# Reading a nanobody interface, swap by swap

The starting design is a 114-residue nanobody modelled against an ABC transporter ATP-binding protein from a Vulcanimicrobiota bacterium.

Target sequence: MAAPVQLIHVFKSYVDPPVYIVDDFSLSINENEFFCLVGPSGCGKSTVLKLIAGILTPTKGELVRPARVGMVFQSYALLPWLTVQGNIEFAARMQGFDSDKVDAVTQRYLKMVHLEGYAARYPRELSGGQRQRVGIARALAIEEEVLLLDEPFSALDPVIVDELHQNLLEIWKATNKTIIMISHHFEEAVLLADRIGVMCDGALKEIIDVSLPRPRTEEQAPFMLEVKKLRSCLTPAP

Starting nanobody: QVQLVESGGGLVQAGGSLRLSCAASGSIDDVVLVGWYRQAPGKQRELVAAIFLLYSTFYADSVKGRFTLSRDNAKNTVYLQMNSLKPEDTAVYYCNVLGEDEYWGQGTQVTVSS

In silico complex, binder last:
């Protein structure tokens, strides 16, 4: 199967003459893979995600991407005048699905994110974790092959995030999506991803295959060894 | 401190056309909705046309086939081309962006005379 996302010597500058925020970045993401991009704040991760989404065009290089992707935003950006059900239905309707299909995908993804009982609630009536689940269900409801997650857990209480991580893995297995997630947290990437790209100063420094079997837990020594490998990619001692 | 600036409203005879513009003064992150609402006197504000979730374009049934939404990302500008205007289209038209926060323009009056 062809890789649904490929960046081939991609450069991106927002200014002229160029100052490259993304600097000779090459990455191929496999079909049905859970891929995570990590690195320090401001290193260009969000710019890479926007390139994949088609929001930005590369300054130089080649980009292979699907015409459309599902996206979960950092702020979730739910439509506040619509209910939970309304937010998901609207996305499905905008995809052009007929009313029977809209109903079917809405119920399917409400169930998948464990929000059946909250269908009539409005976003302001939800916890941050529940809003995140609506954001995921909305992104799934358009039924595209690639799902982008832009720091999806960064604003949430760490106690809540473990449940959301497990739900995301369940969804990924059930839907066979290709997932591309941006995170600042190495532990999160090791917990979730098949492969992790380490980005620094606009460049991809390393790609690490996570060989740990799922389910994974932070209390295991092999887990923390993987985290240590990631951190070492960013802190070379001269 | 992103601001939305609308232009292009005015008075037009039924059957005529107008082109509304909405320019953002800067970049807005996490944009899920960019589009236009309208509010006629004594009525609730209604969504007219929008780009949702990066790609999907919505049009209210009352404007389908007559209005066209387009976007110029390089200029941070959204356009609403309004053709075959009817007196029922008379309203204040508001530009709206829902992203990391919600942004509204101040509105531009469209008046369609019979």
């Amino acid at each position: 199967m062809a890789a649904p996302v490929q960046l081939i010597h991609v450069f991106k500058s927002y200014v002229d003459p160029p100052v490259y925020i993304v600097d000779d970045f090459s990455l191929s993401i496999n079909e049905n893979e859970f891929f995570c991009l990590v690195g320090p704040s401001g290193c260009g991760k969000s710019t890479v995600l926007k390139l994949i989404a088609g929001i930005l065009t590369p300054t130089k290089g080649e980009l292979v991407r699907p015409a459309r992707v599902g996206m979960v935003f950092q702020s979730y950006a739910l439509l506040p005048w619509l209910t939970v059900q309304g937010n998901i239905e609207f996305a499905a309707r905008m995809q052009g699905f007929d009313s029977d299909k809209v109903d079917a995908v809405t119920q399917r993804y409400l169930k998948m994110v464990h929000l059946e009982g909250y269908a009539a609630r409005y976003p302001r009536e939800l916890s941050g974790g529940q809003r995140q689940r609506v954001g995921i269900a909305r992104a799934l409801a358009i039924e595209e092959e690639v799902l982008l997650l832009d720091e999806p857990f960064s604003a949430l209480d760490p106690v809540i995030v473990d449940e959301l991580h497990q739900n995301l893995l369940e969804i990924w297995k059930a839907t066979n999506k290709t997932i591309i997630m941006i995170s600042h947290h190495f532990e999160e990437a090791v917990l979730l991803a098949d492969r992790i790209g380490v980005m620094c100063d606009g460049a991809l420094k390393e790609i690490i295959d996570v060989s740990l079997p799922r389910p994974r837990t932070e209390e295991q020594a092999p887990f923390m060894l993987e985290v240590k490998k990631l951190r070492s990619c960013l802190t070379p001692a001269p | 401190q992103v601001q939305l600036v609308e232009s292009g409203g005015g008075l037009v005879q039924a059957g005529g056309s107008l082109r509304l513009s909405c320019a953002a003064s800067g970049s807005i992150d996490d944009v899920v909705l960019v589009g236009w609402y309208r509010q006629a006197p004594g009525k609730q504000r209604e969504l007219v046309a929008a780009i949702f979730l990066l790609y999907s374009t919505f049009y209210a049934d009352s404007v389908k086939g007559r209005f066209t939404l387009s976007r110029d990302n390089a200029k941070n500008t959204v356009y609403l081309q309004m053709n075959s205007l009817k007196p029922e289209d008379t309203a204040v038209y508001y530009c709206n962006v829902l992203g990391e926060d919600e942004y509204w323009g101040q509105g531009t009056q469209v008046t369609v005379s019979s």

Numbering is sequential along each chain, without an antibody scheme, and residues are the binder's unless marked as the target's. CDR2 covers a hydrophobic patch including target F90 and M94, CDR1 meets target F73, S75 and W81, and CDR3 touches target L79.

All structures and outcomes here come from computation, not measurement. Each variant is built on the working design, the best so far.

## V32I, F52Y, L53A and Y55W

Is this variant predicted to bind more or less avidly than the starting design?

Result: Less avidly. Originally, V32 rests against target F73 and A77, F52 against target F90, and L53 against target A91 and R138, while Y55 hydrogen-bonds to the target backbone. The variant cannot be placed reliably, and no single swap can be blamed.

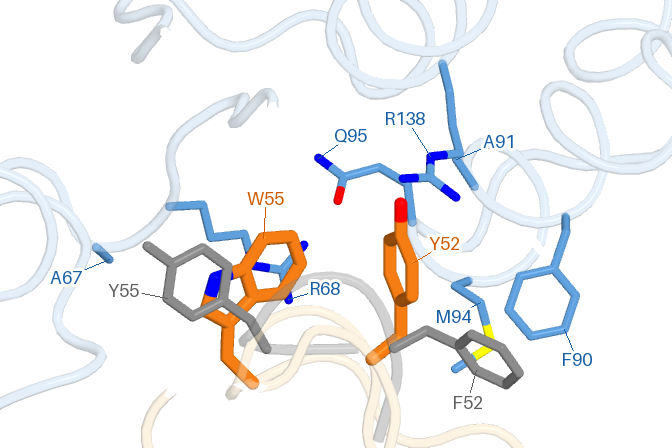
Y55W and F52Y near target R68, F90 and M94, with old side chains gray, new ones orange and target residues blue. Only one of the repeated predictions is pictured each time, with dashes for its possible hydrogen bonds; the discussion ignores those that don't recur across predictions.

## L98V

Is the L98V version predicted to be a better binder than the working design?

Result: Yes, it is the better binder. In CDR3, leucine touches target L79, whereas valine reaches both target L79 and W81. Binder E102 also gains contact with that tryptophan, suggesting that the shorter hydrophobic side chain lets the loop settle closer. L98V is carried forward.

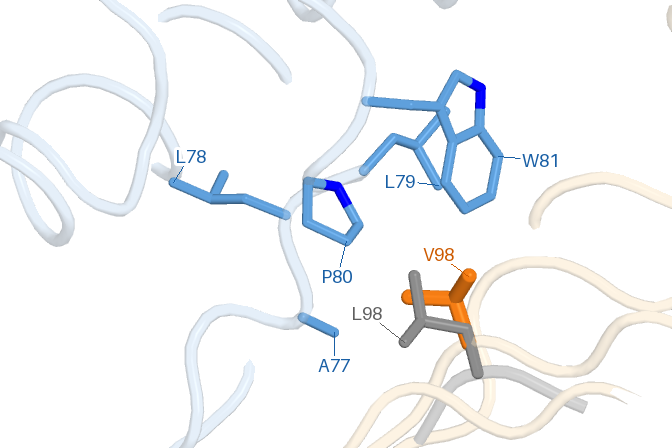
L98V beside target L79, P80 and W81.

## Y55N

Suppose someone swaps in Y55N. Is that a predicted upgrade for binding?

Result: No, a downgrade. This CDR2 tyrosine lies against target R68 and hydrogen-bonds to the backbone of target A53. Asparagine makes no lasting contact, perhaps lacking the reach in this version of the loop.

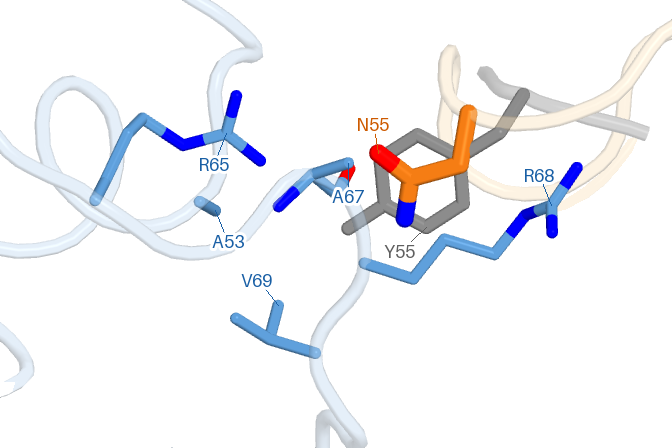
Y55N near target A53, R68 and V69.

## F52A

Does F52A make predicted binding more or less avid?

Result: About equally avid, so F52 stays. Its CDR2 ring touches target F90, A91, M94 and R138. Alanine retains target F90 and M94, while binder L53 picks up the others, which may compensate.

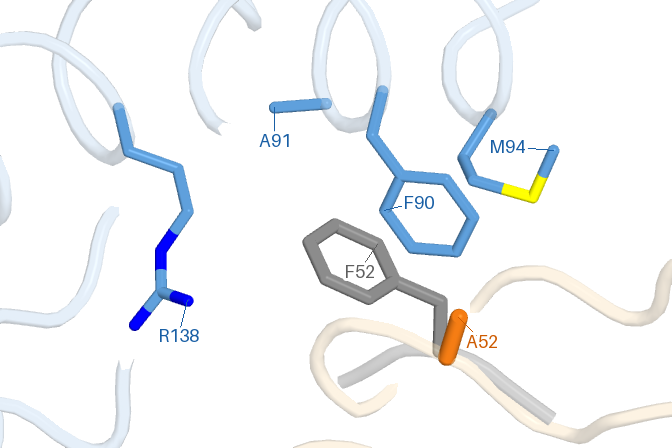
F52A beside target F90, A91, M94 and R138.

## V32T, Y55L, S56P and G99D

Do these swaps give a better predicted binder?

Result: No, a far poorer one. The working design has V32 against target F73, Y55 hydrogen-bonded to target A53, and S56 to target R68 and M94. The variant has no dependable placement. Proline might distort CDR2, or aspartate crowd CDR3, but neither effect is isolated.

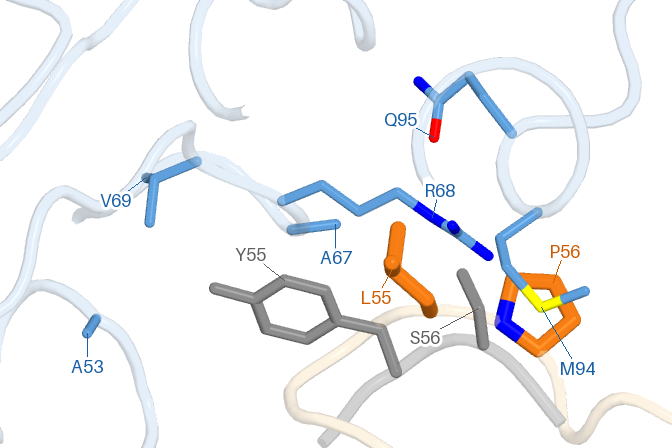
Y55L and S56P, overlaid on the working design's pose, near target A53, R68 and M94.

## V32A, L33N, F52A and G99A

Suppose these go in together. Is binding expected to improve?

Result: No, this is a large downgrade. A32 loses valine's contacts with target F73 and A77. N33 gains a hydrogen bond to the target A77 backbone but gives up target W81 and F90. The binder shifts, and D30 loses a hydrogen bond to target S75. Since F52A alone is tolerated, the other swaps or their combination probably matter more.

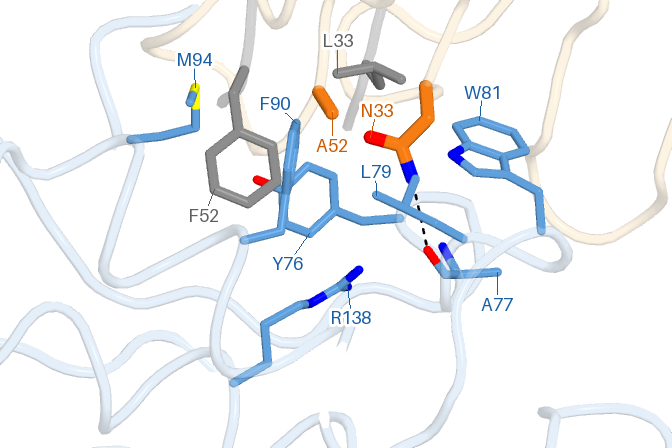
F52A and L33N near target A77, L79, W81 and F90.

## S56I

Is the S56I variant modelled to bind more or less avidly?

Result: About equally, and the swap is not kept. In CDR2, serine hydrogen-bonds to target R68 and the target M94 backbone. Isoleucine instead leans on target M94 and Q95, apparently an even trade of polar bonds for packing.

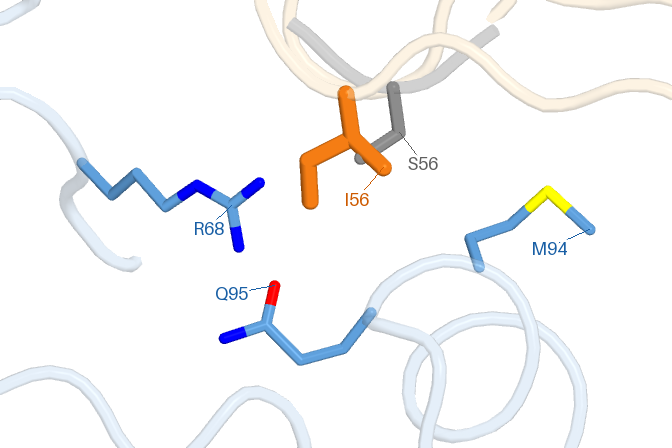
S56I beside target R68, M94 and Q95.

## L54V, Y55N, S56I and F58R

Is this version of CDR2 predicted to make a better binder?

Result: Yes, a better one. V54 adds target A53 and G54 to leucine's contact with target I55. Position 55 moves its hydrogen bond from the backbone of target A53 to that of target A67. I56 nestles among target R68, M94 and I142, and R58 keeps phenylalanine's contact with target M94.

Alone, Y55N hurts and S56I is neutral, so their value may depend on their neighbours. All four swaps are carried forward, sharing the credit.

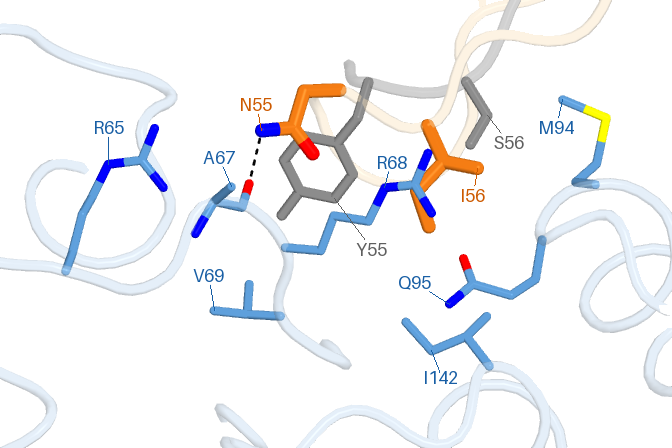
S56I and Y55N near target A67, R68, M94 and I142.

## T57I

Would swapping in T57I be a predicted upgrade?

Result: No, more of a wash, so T57 stays. Neither side chain at this CDR2 position steadily touches the target, which probably explains the indifference.

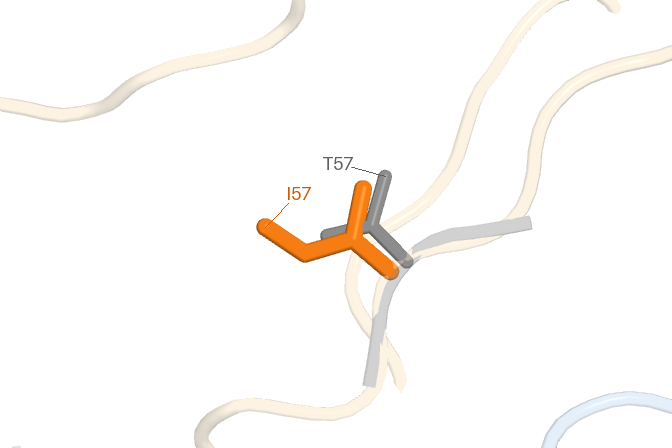
T57I, with no target residue close enough to draw.

## I28L

Is the I28L variant expected to bind more or less avidly?

Result: Less avidly. Neither residue holds a target contact, yet nearby D30 loses its hydrogen bonds to target S75 and its contact with target F73. Isoleucine may help shape CDR1.

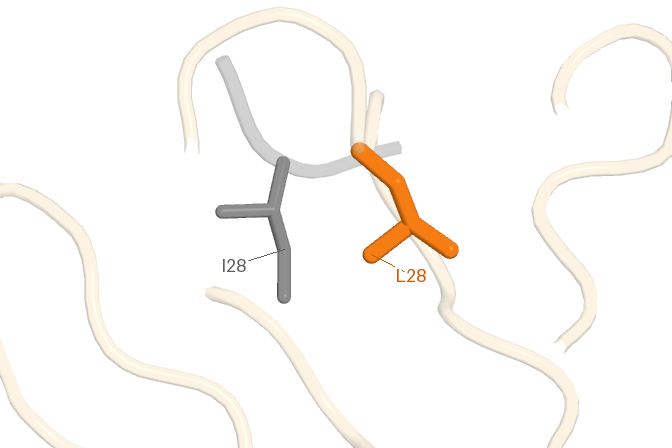
I28L, with no target residue within drawing range.

## E102D

Is the E102D version a better predicted binder?

Result: Yes, and it becomes the working design. Both acidic side chains in CDR3 sit against target P80 and W81. Aspartate is one carbon shorter, but the contacts do not explain the gain.

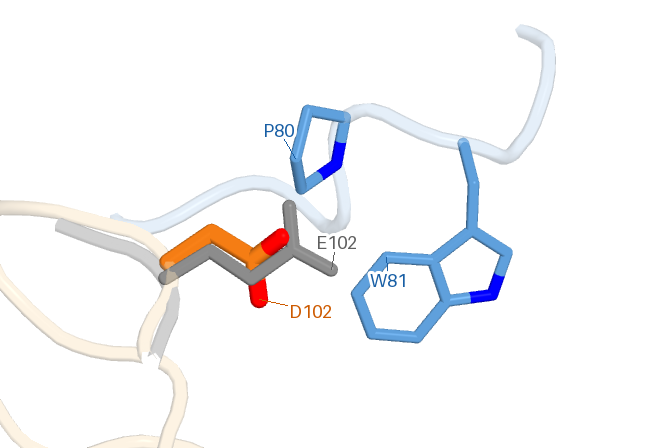
E102D beside target P80 and W81.

## F52K

Suppose someone introduces F52K. Is that an upgrade in modelled binding?

Result: No, a large downgrade. Phenylalanine sits among target F90, A91, M94 and R138, while the lysine variant finds no reliable placement. Because alanine is tolerated in an earlier design, the likely problem is positive charge in a hydrophobic site beside an arginine.

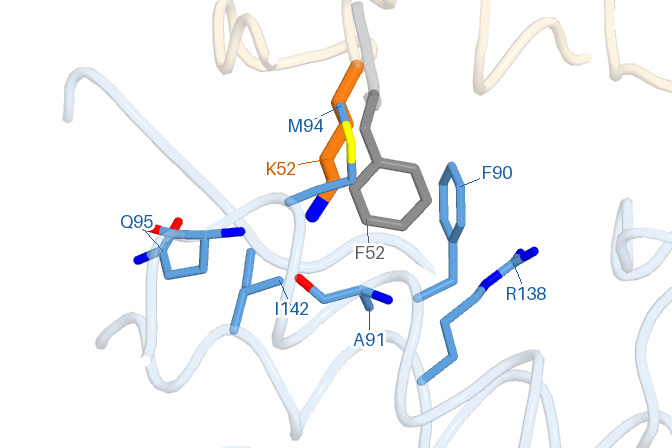
F52K, overlaid on the working design's pose, near target F90, M94 and R138.

## G99L

Does G99L give more or less avid predicted binding?

Result: Far less avid. This CDR3 glycine grazes target S75 and A77, and leucine only brushes the latter. D30 loses its hydrogen bonds to target S75, and V32 loses target F73, suggesting that added bulk displaces CDR1.

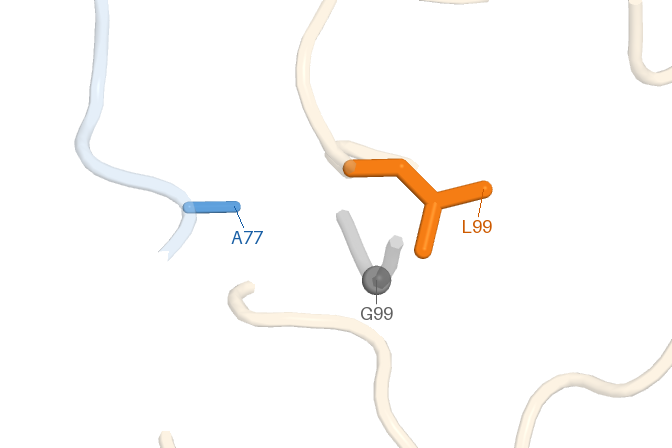
G99L beside target A77.

## V31L, A50L, F52Y and G99N

Is this combination computed to be a better binder?

Result: No, a poorer one. L31 loses valine's faint contact with target F73, while L50, like alanine, only skims target M94. Y52 loses the ring's contact with target R138. N99 lightly touches more of the target, but D30 loses its bond to the target S75 backbone. Crowding at position 99 is one possible cause.

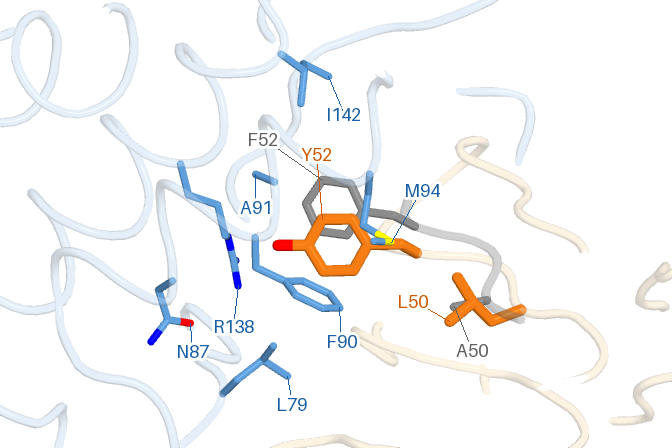
F52Y and A50L near target F90, M94 and R138.

## I56N

Suppose I56N goes in. Is that a predicted upgrade?

Result: No, a downgrade. Asparagine hydrogen-bonds to target R68 and Q95 but surrenders isoleucine's packing against target R68, M94 and I142. Although serine matches isoleucine in the earlier loop, the remodelled CDR2 seems to rely on hydrophobic contact here.

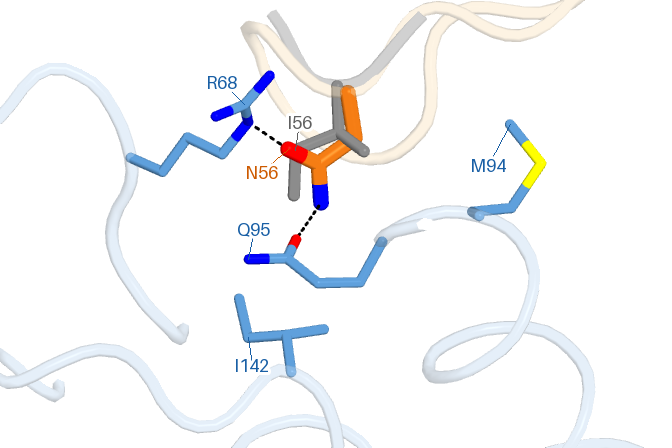
I56N beside target R68, M94, Q95 and I142.

## What this target wants

The best design carries L54V, Y55N, S56I, F58R, L98V and E102D. It is predicted to bind far better than the start, with a confidently modelled interface.

Final nanobody: QVQLVESGGGLVQAGGSLRLSCAASGSIDDVVLVGWYRQAPGKQRELVAAIFLVNITRYADSVKGRFTLSRDNAKNTVYLQMNSLKPEDTAVYYCNVVGEDDYWGQGTQVTVSS

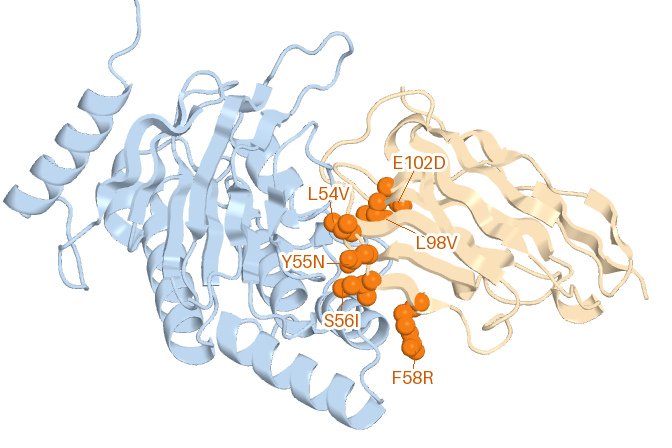
The final complex, with the target pale blue, the binder pale orange and changed side chains as orange spheres.

The predictions favor a largely hydrophobic interface: V32 against target F73, L33 and a compact V98 against target L79 and W81, and a nonpolar residue at 52 against target F90 and M94. They favor V54, N55, I56 and R58 as a set, with I56 reaching target I142, and aspartate over glutamate at 102.

They also favor keeping I28 and G99, apparently to preserve the hydrogen bonds between D30 and target S75. They argue against lysine at 52, bulk at 99 and asparagine at 56, and against assuming that a swap behaves the same once its neighbours change.